# Design review: a nanobody against an archaeal thioredoxin-like protein

The target was a thioredoxin-like fold domain-containing protein from Archaea, possibly one domain of a longer chain.

Target sequence: MKIEVLVIGCAKCKRLERNIEQALQELGMEEEIERIEDIEEIKKRGTMRVPILYINGEMKAVGMVPSVEDIKAMLTSASG

Starting nanobody: EVQLVESGGGLVKPGGSLRLSCAASGFTLDGDNSFWFRQAPGKEREFVSAIFDDDGIHYADSVKGRFTISRDNAKNSLYLQMNSLRAEDTAVYYCVTVIGRSIDELEYWGQGTLVTVSS

This is the structural model for those sequences.
């Protein structure tokens, strides 16, 4: 499983990272979060609507912070 | 009726200064991520500066120490103070804001203001 986040250090970005960490903890999963923090790299993806969450290459959220429960559901679906 | 209107561009000699303004209407800038981007002729838009929703500030390496971003909440305006201008700073400068506190967050761009740095 690959969890990738596009973040710039804003308040929403920090909340997304915290919610992902809590969802992993509650599920007992030990997954690594890959962070893309370069503003120019993020802009090349076509938007500055951060944070952005990808799971296994699929865009799960753009410009919003899913709840811990929503993220748990996404992670459970991706695990099979 | 969200609008971002840039102003303050013009012709300036190398080493000169300009102050760009971006007036926002239809929303309040405070608490949003705001950016300056620029586009030189024949090139892609490139990042210049940002002021984040928590007042964090960031600059592209090429402008650090010469440009200063600021936000004036009373005037609902974003600014870019450009000092020590160089020919390579010639571009159309765009004000960009990502707004919204709900799932319908939207990215807005102004029409741009031209800065020409030439002898």

The site centred on two target loops, Ile8 to Cys10 and Thr47 to Val50, and the neighbouring helices. Initially, binder Phe35, Phe37, Phe47 and Phe52 covered a patch that included target Ile8, Ile39 and Met48. Binder Asp53 and Asp54 met target Ala11 and Lys14 respectively, while binder Val98 and Glu107 lay along target Met48 and Arg49.

All structures and binding outcomes here were computed predictions, not measurements. Each design made substitutions in the parent, meaning the best binder up to that point.

## 1. Positions 52, 58 and 103

Phenylalanine 52 to leucine, histidine 58 to lysine and isoleucine 103 to tyrosine together improved predicted binding. Leu52 kept the contact with target Ile8 and added Cys10, while Lys58 lay against target Ile8 instead of Ile39. Position 103 still only grazed target Arg49, and binder Glu107 shifted its packing from that arginine to target Met48. Leucine may have fitted the loop better, but no substitution was isolated. This design became the parent.

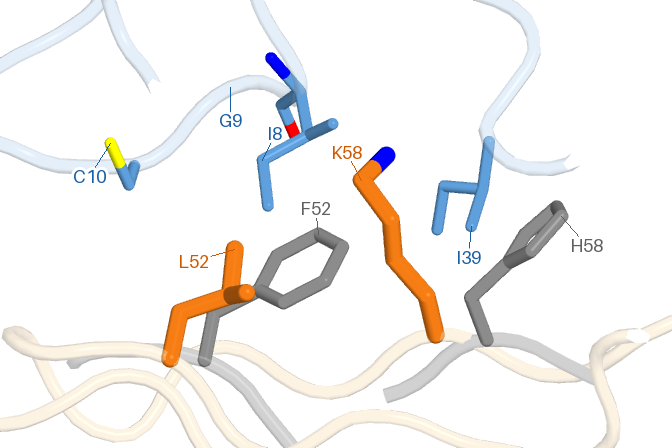
Phenylalanine 52 to leucine and histidine 58 to lysine near target Ile8, Cys10 and Ile39, with old side chains gray, new ones orange and target residues blue. The close-ups each come from a single predicted structure, whose polar contacts are dashed; a bond that most other predictions lack is treated as absent in the text.

## 2. Positions 33, 102 and 106

Against the parent, asparagine 33 to tyrosine, serine 102 to alanine and leucine 106 to alanine were predicted to lose on binding. Asn33 had brushed target Ile8, Cys10 and Val50, Leu106 had brushed target Arg49, and Ser102 had lacked a steady partner. No reliable pose emerged, and those faint contacts did not explain why.

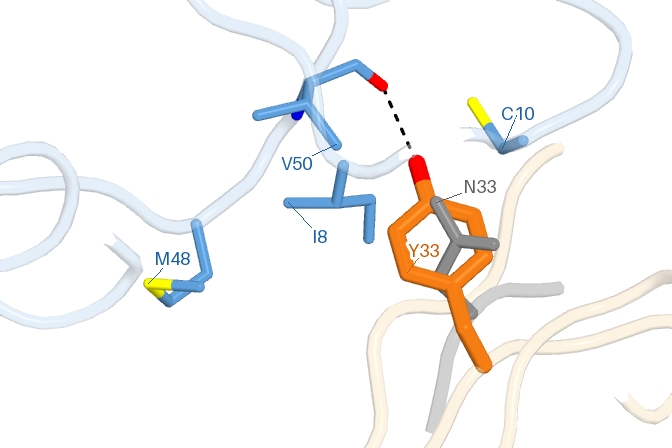
Asparagine 33 to tyrosine near target Ile8, Cys10, Met48 and Val50.

## 3. Position 98

The modelled outcome of valine 98 to glutamine was essentially no change in engagement. Valine had rested against target Met48 and Arg49. Glutamine kept Arg49 but exchanged Met48 for a hydrogen bond to the target's Val50 backbone, apparently an even trade. Valine stayed.

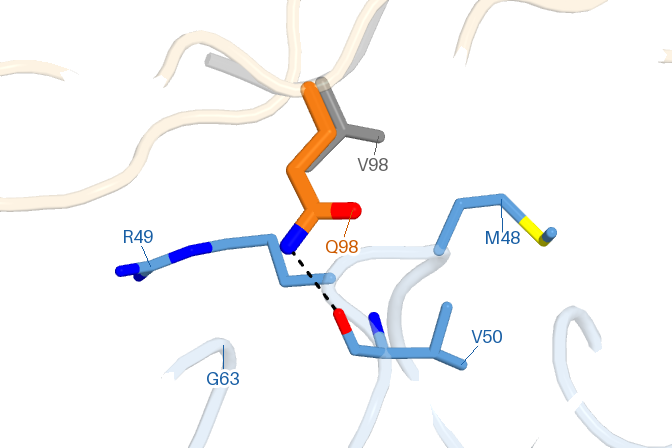
Valine 98 to glutamine near target Met48, Arg49 and Val50.

## 4. Positions 35, 52 and 53

With phenylalanine 35 to leucine, leucine 52 to tryptophan and aspartate 53 to tyrosine, predicted binding was severely impaired. The original residues had together covered target Ile8, Cys10, Ala11 and Met48, with Asp53 hydrogen-bonded to the Ala11 backbone. The variant could not be placed confidently. Lost packing, crowding or the missing aspartate could each have contributed.

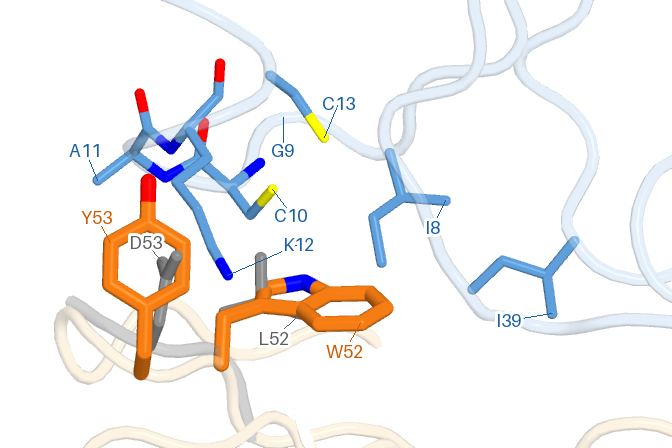
Leucine 52 to tryptophan and aspartate 53 to tyrosine, laid onto the parent's pose near target Ile8 to Cys13.

## 5. Position 52

Leucine 52 to asparagine was expected to bind less well than the parent. Leucine had packed against target Ile8 and Cys10, whereas asparagine gave no dependable pose. Since the two are similar in size, this suggested a preference for a nonpolar side chain.

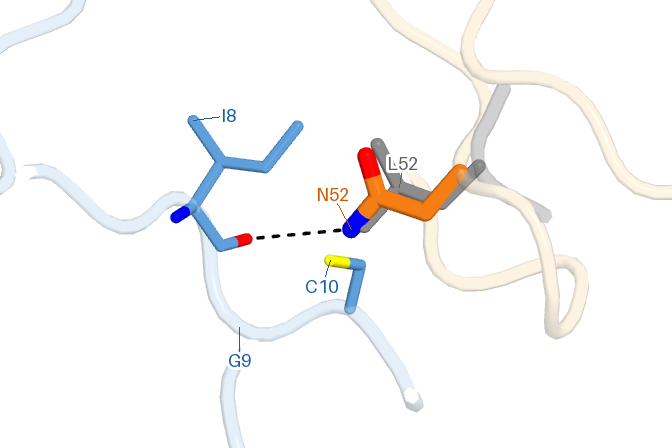
Leucine 52 to asparagine near target Ile8, Gly9 and Cys10.

## 6. Position 54

The outcome of aspartate 54 to glutamine was a loss in predicted engagement. Asp54 had formed a salt bridge with target Lys14 in the starting design, but in the parent only skimmed Gly9, Ala11 and Lys14. With the variant's pose uncertain, either lost charge or added length might have mattered.

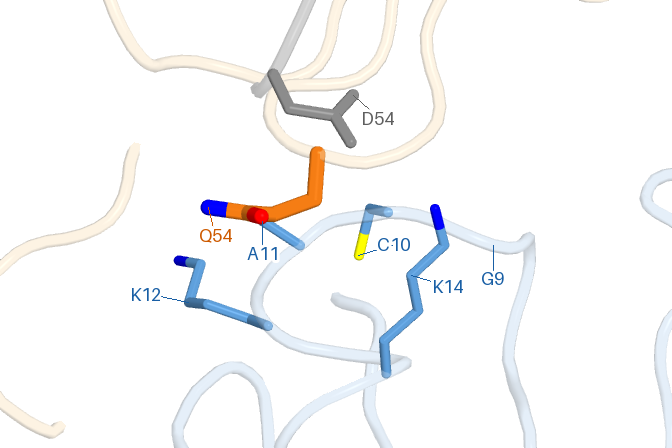
Aspartate 54 to glutamine, laid onto the parent's pose near target Gly9, Ala11 and Lys14.

## 7. Positions 35, 53 and 103

Phenylalanine 35 to glycine, aspartate 53 to leucine and tyrosine 103 to tryptophan greatly impaired modelled binding, leaving no trustworthy pose. The design removed the ring covering target Ile8 and Met48 and the carboxylate bonded to target Ala11. These seemed likelier causes than replacing Tyr103, which had only grazed target Arg49, although the effects were not separated.

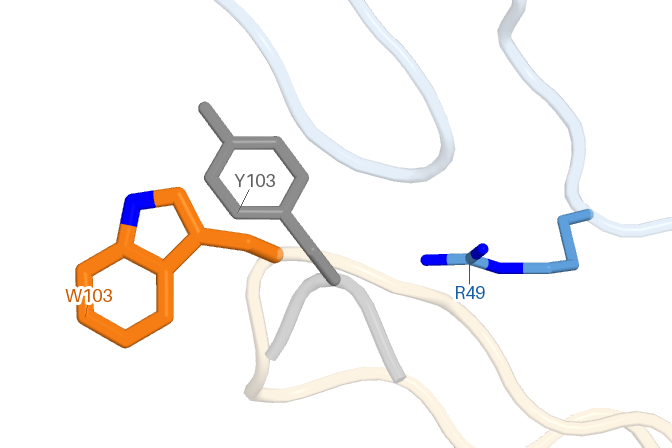
Tyrosine 103 to tryptophan, laid onto the parent's pose near target Arg49.

## 8. Positions 33, 98 and 103

Against the parent, asparagine 33 to aspartate, valine 98 to asparagine and tyrosine 103 to aspartate roughly tied on predicted binding. The pose shifted: Asp33 hydrogen-bonded to the target's Ala11 backbone, Asn98 left target Met48 and Arg49 for Lys12, and Asp103 formed a salt bridge with target Arg15. Meanwhile, binder Phe35 lost target Ile8 and Met48, and binder Phe37 lost target Lys43. The polar gains seemingly only offset the lost packing, and the parent was kept.

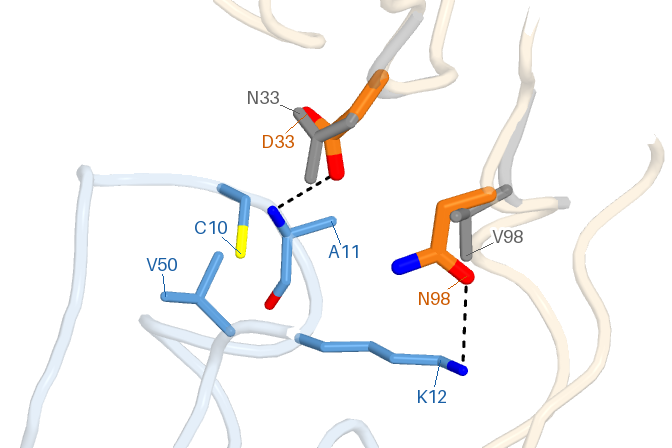
Asparagine 33 to aspartate and valine 98 to asparagine near target Cys10, Ala11 and Lys12, with the parent laid onto the new pose.

## 9. Position 54

For aspartate 54 to glutamate, the computed outcome was weaker engagement. No convincing pose emerged to compare with aspartate's light contacts around target Lys14. Glutamate kept the charge yet fared poorly, as glutamine had, suggesting that aspartate's shortness or its influence on loop shape mattered.

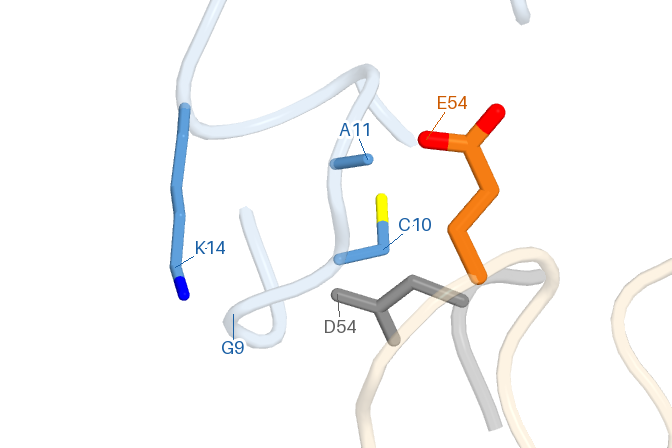
Aspartate 54 to glutamate near target Gly9, Ala11 and Lys14.

## 10. Position 105

The glutamate 105 to serine variant had improved predicted binding. Glutamate had made no steady contact. Serine packed against target Gly63, hydrogen-bonded to the target's Val62 backbone and used its own backbone to bond with target Arg49, perhaps because a smaller residue let CDR3 approach. Elsewhere, binder Asp53 gained a salt bridge with target Lys12. This design became the parent.

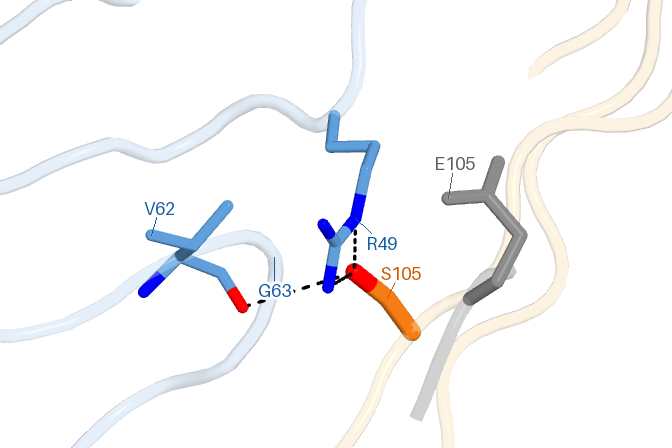
Glutamate 105 to serine near target Arg49, Val62 and Gly63, with the previous binder laid onto the new pose.

## 11. Position 33

Against the new parent, asparagine 33 to arginine was predicted to lose on binding. Arginine kept asparagine's packing against target Cys10 and added a hydrogen bond to the Val50 backbone, but brought positive charge near target Lys12. Binder Glu46 also approached target Glu40. Repulsion plausibly outweighed the extra bond.

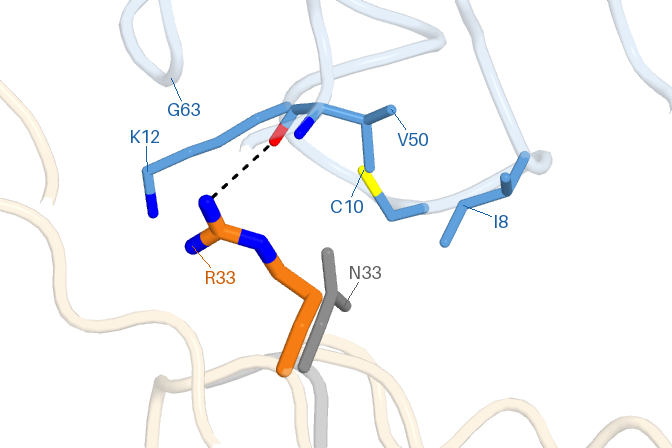
Asparagine 33 to arginine near target Cys10, Lys12 and Val50.

## 12. Position 100

The outcome of glycine 100 to tyrosine was a large improvement in modelled engagement. Where glycine had made no lasting contact, tyrosine packed against target Lys12 and Gly63 and hydrogen-bonded to the Val50 backbone. The ring probably filled unused space, with its hydroxyl anchoring it. The gain came despite binder Glu46 again nearing target Glu40, and this design became the parent.

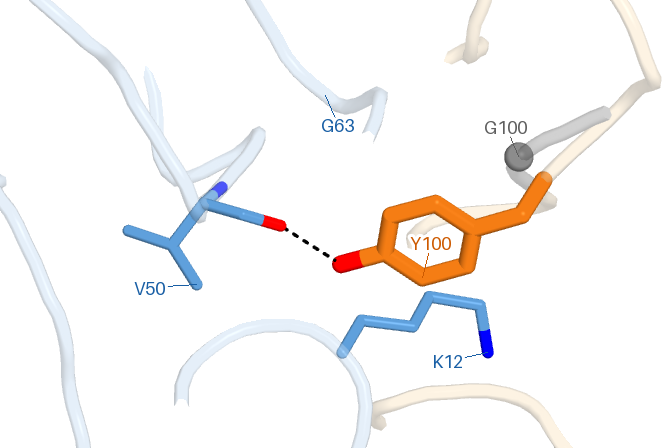
Glycine 100 to tyrosine near target Lys12, Val50 and Gly63.

## 13. Position 55

Predicted binding of the aspartate 55 to glycine variant was essentially unchanged. Neither residue touched the target consistently, which fitted a position outside the interface. The substitution was not carried forward.

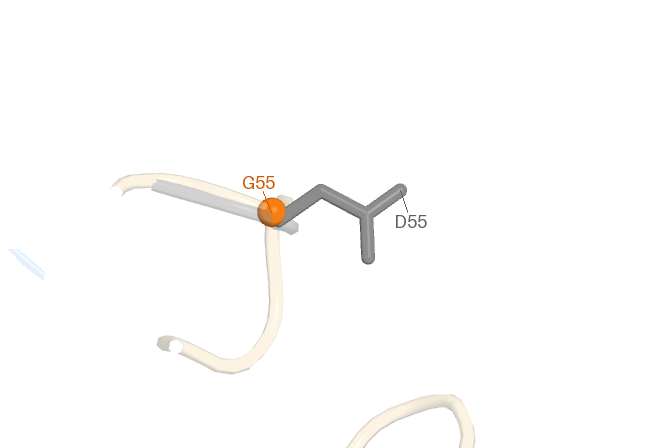
Aspartate 55 to glycine, with no target residue close enough to draw.

## 14. Position 106

Leucine 106 to serine was expected to roughly tie with the parent on binding. Both residues only brushed target Arg49, and new packing between binder Tyr103 and target Met64 brought no evident benefit. Leucine stayed.

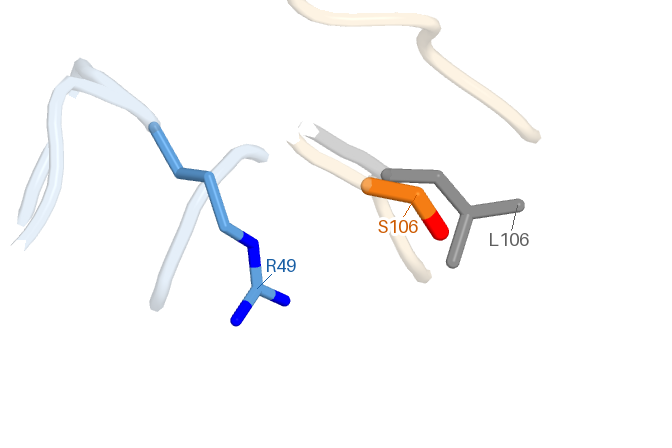
Leucine 106 to serine near target Arg49.

## 15. Position 107

Glutamate 107 to tyrosine produced a large loss in predicted engagement. Glutamate had hydrogen-bonded to target Thr47 and the Met48 backbone while resting against Arg49. Tyrosine packed against all three but made neither bond. Extra packing apparently could not replace the carboxylate, even with a new bond from binder Lys58 to the target's Ile8 backbone.

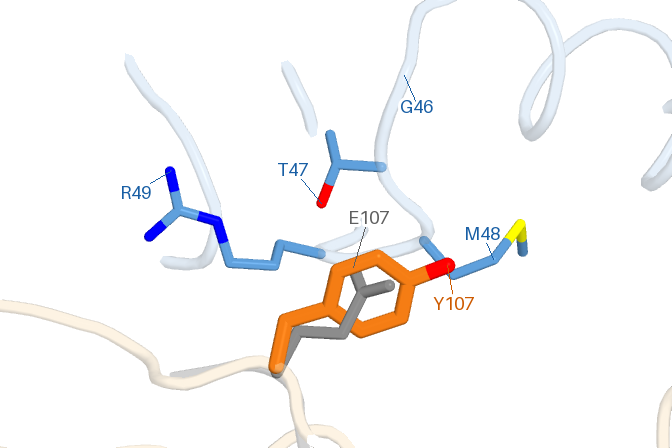
Glutamate 107 to tyrosine near target Thr47, Met48 and Arg49.

## 16. Position 104

Aspartate 104 to serine left computed binding about the same. Both residues made only glancing contact with target Gly63, so the charge seemed dispensable. Binder Lys58 gained a bond to the target's Ile8 backbone, but the parent was retained.

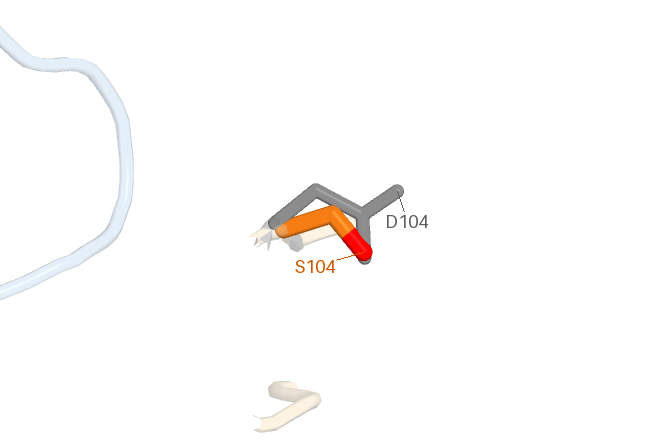
Aspartate 104 to serine, with no target residue near enough to show.

## 17. Positions 100, 101 and 104

Against the parent, tyrosine 100 to phenylalanine, arginine 101 to glycine and aspartate 104 to serine lost on predicted binding. Phe100 kept the packing against target Lys12 and Gly63 but lacked the bond to Val50. Ser104 had been neutral alone and position 101 made no steady contact before or after, so the missing hydroxyl was the likeliest cause. Added flexibility from Gly101 could not be excluded.

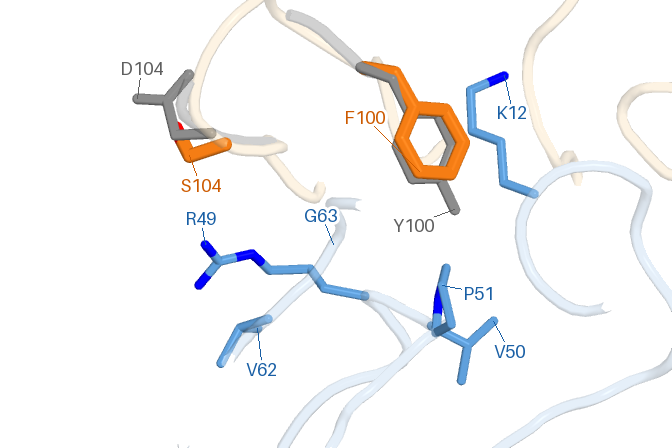
Tyrosine 100 to phenylalanine and aspartate 104 to serine near target Lys12, Arg49, Val50 and Gly63.

## 18. Positions 53, 100 and 107

The modelled outcome of aspartate 53 to glutamine, tyrosine 100 to histidine and glutamate 107 to tryptophan was a large loss of engagement, with no credible pose. In the parent, these residues had bonded respectively to target Ala11 and Lys12, to Val50, and to Thr47 and Met48. Disturbing three anchors probably explained the loss, though each one's share was unknown.

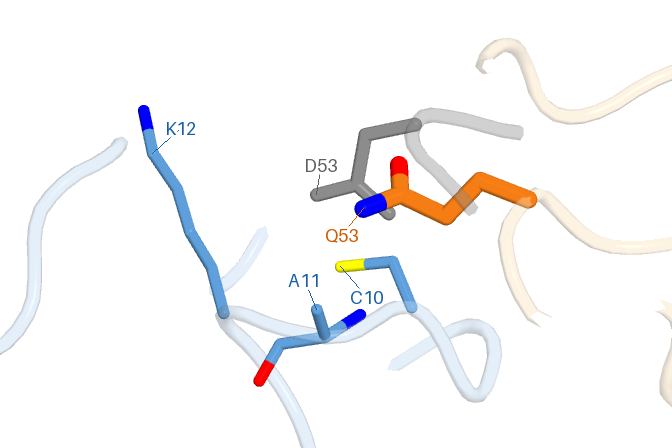
Aspartate 53 to glutamine near target Cys10, Ala11 and Lys12.

## The resulting nanobody

Design 12 was the best overall, with predicted binding far better than the start. It carried phenylalanine 52 to leucine, histidine 58 to lysine, glycine 100 to tyrosine, isoleucine 103 to tyrosine and glutamate 105 to serine.

Final sequence: EVQLVESGGGLVKPGGSLRLSCAASGFTLDGDNSFWFRQAPGKEREFVSAILDDDGIKYADSVKGRFTISRDNAKNSLYLQMNSLRAEDTAVYYCVTVIYRSYDSLEYWGQGTLVTVSS

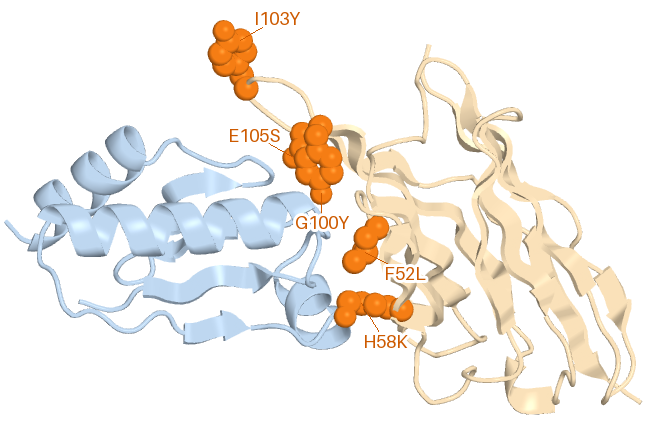
The final complex, with the target pale blue, the binder pale orange and side chains that differ from the start as orange spheres.

## What this target wanted from a binder

The predictions favored nonpolar packing combined with hydrogen bonds to exposed target backbone. Binder Phe35, Phe37, Phe47, Leu52 and Val98 covered target Ile8, Cys10, Ile39 and Met48, although position 98 also accepted glutamine.

The favored polar anchors were Asp53 at target Ala11 and Lys12, Glu107 at target Thr47 and Met48, a small Ser105 at target Arg49 and Gly63, and Tyr100, whose ring added packing while its hydroxyl reached target Val50. Binder positions 55, 104 and 106 tolerated the single substitutions tried.

The predictions disfavored polar asparagine at binder position 52, longer side chains at 54, positive charge at 33 beside target Lys12, and combinations that removed Phe35 or Asp53. Among single substitutions, the clearest one to avoid was trading the hydrogen bonds of Glu107 for aromatic bulk.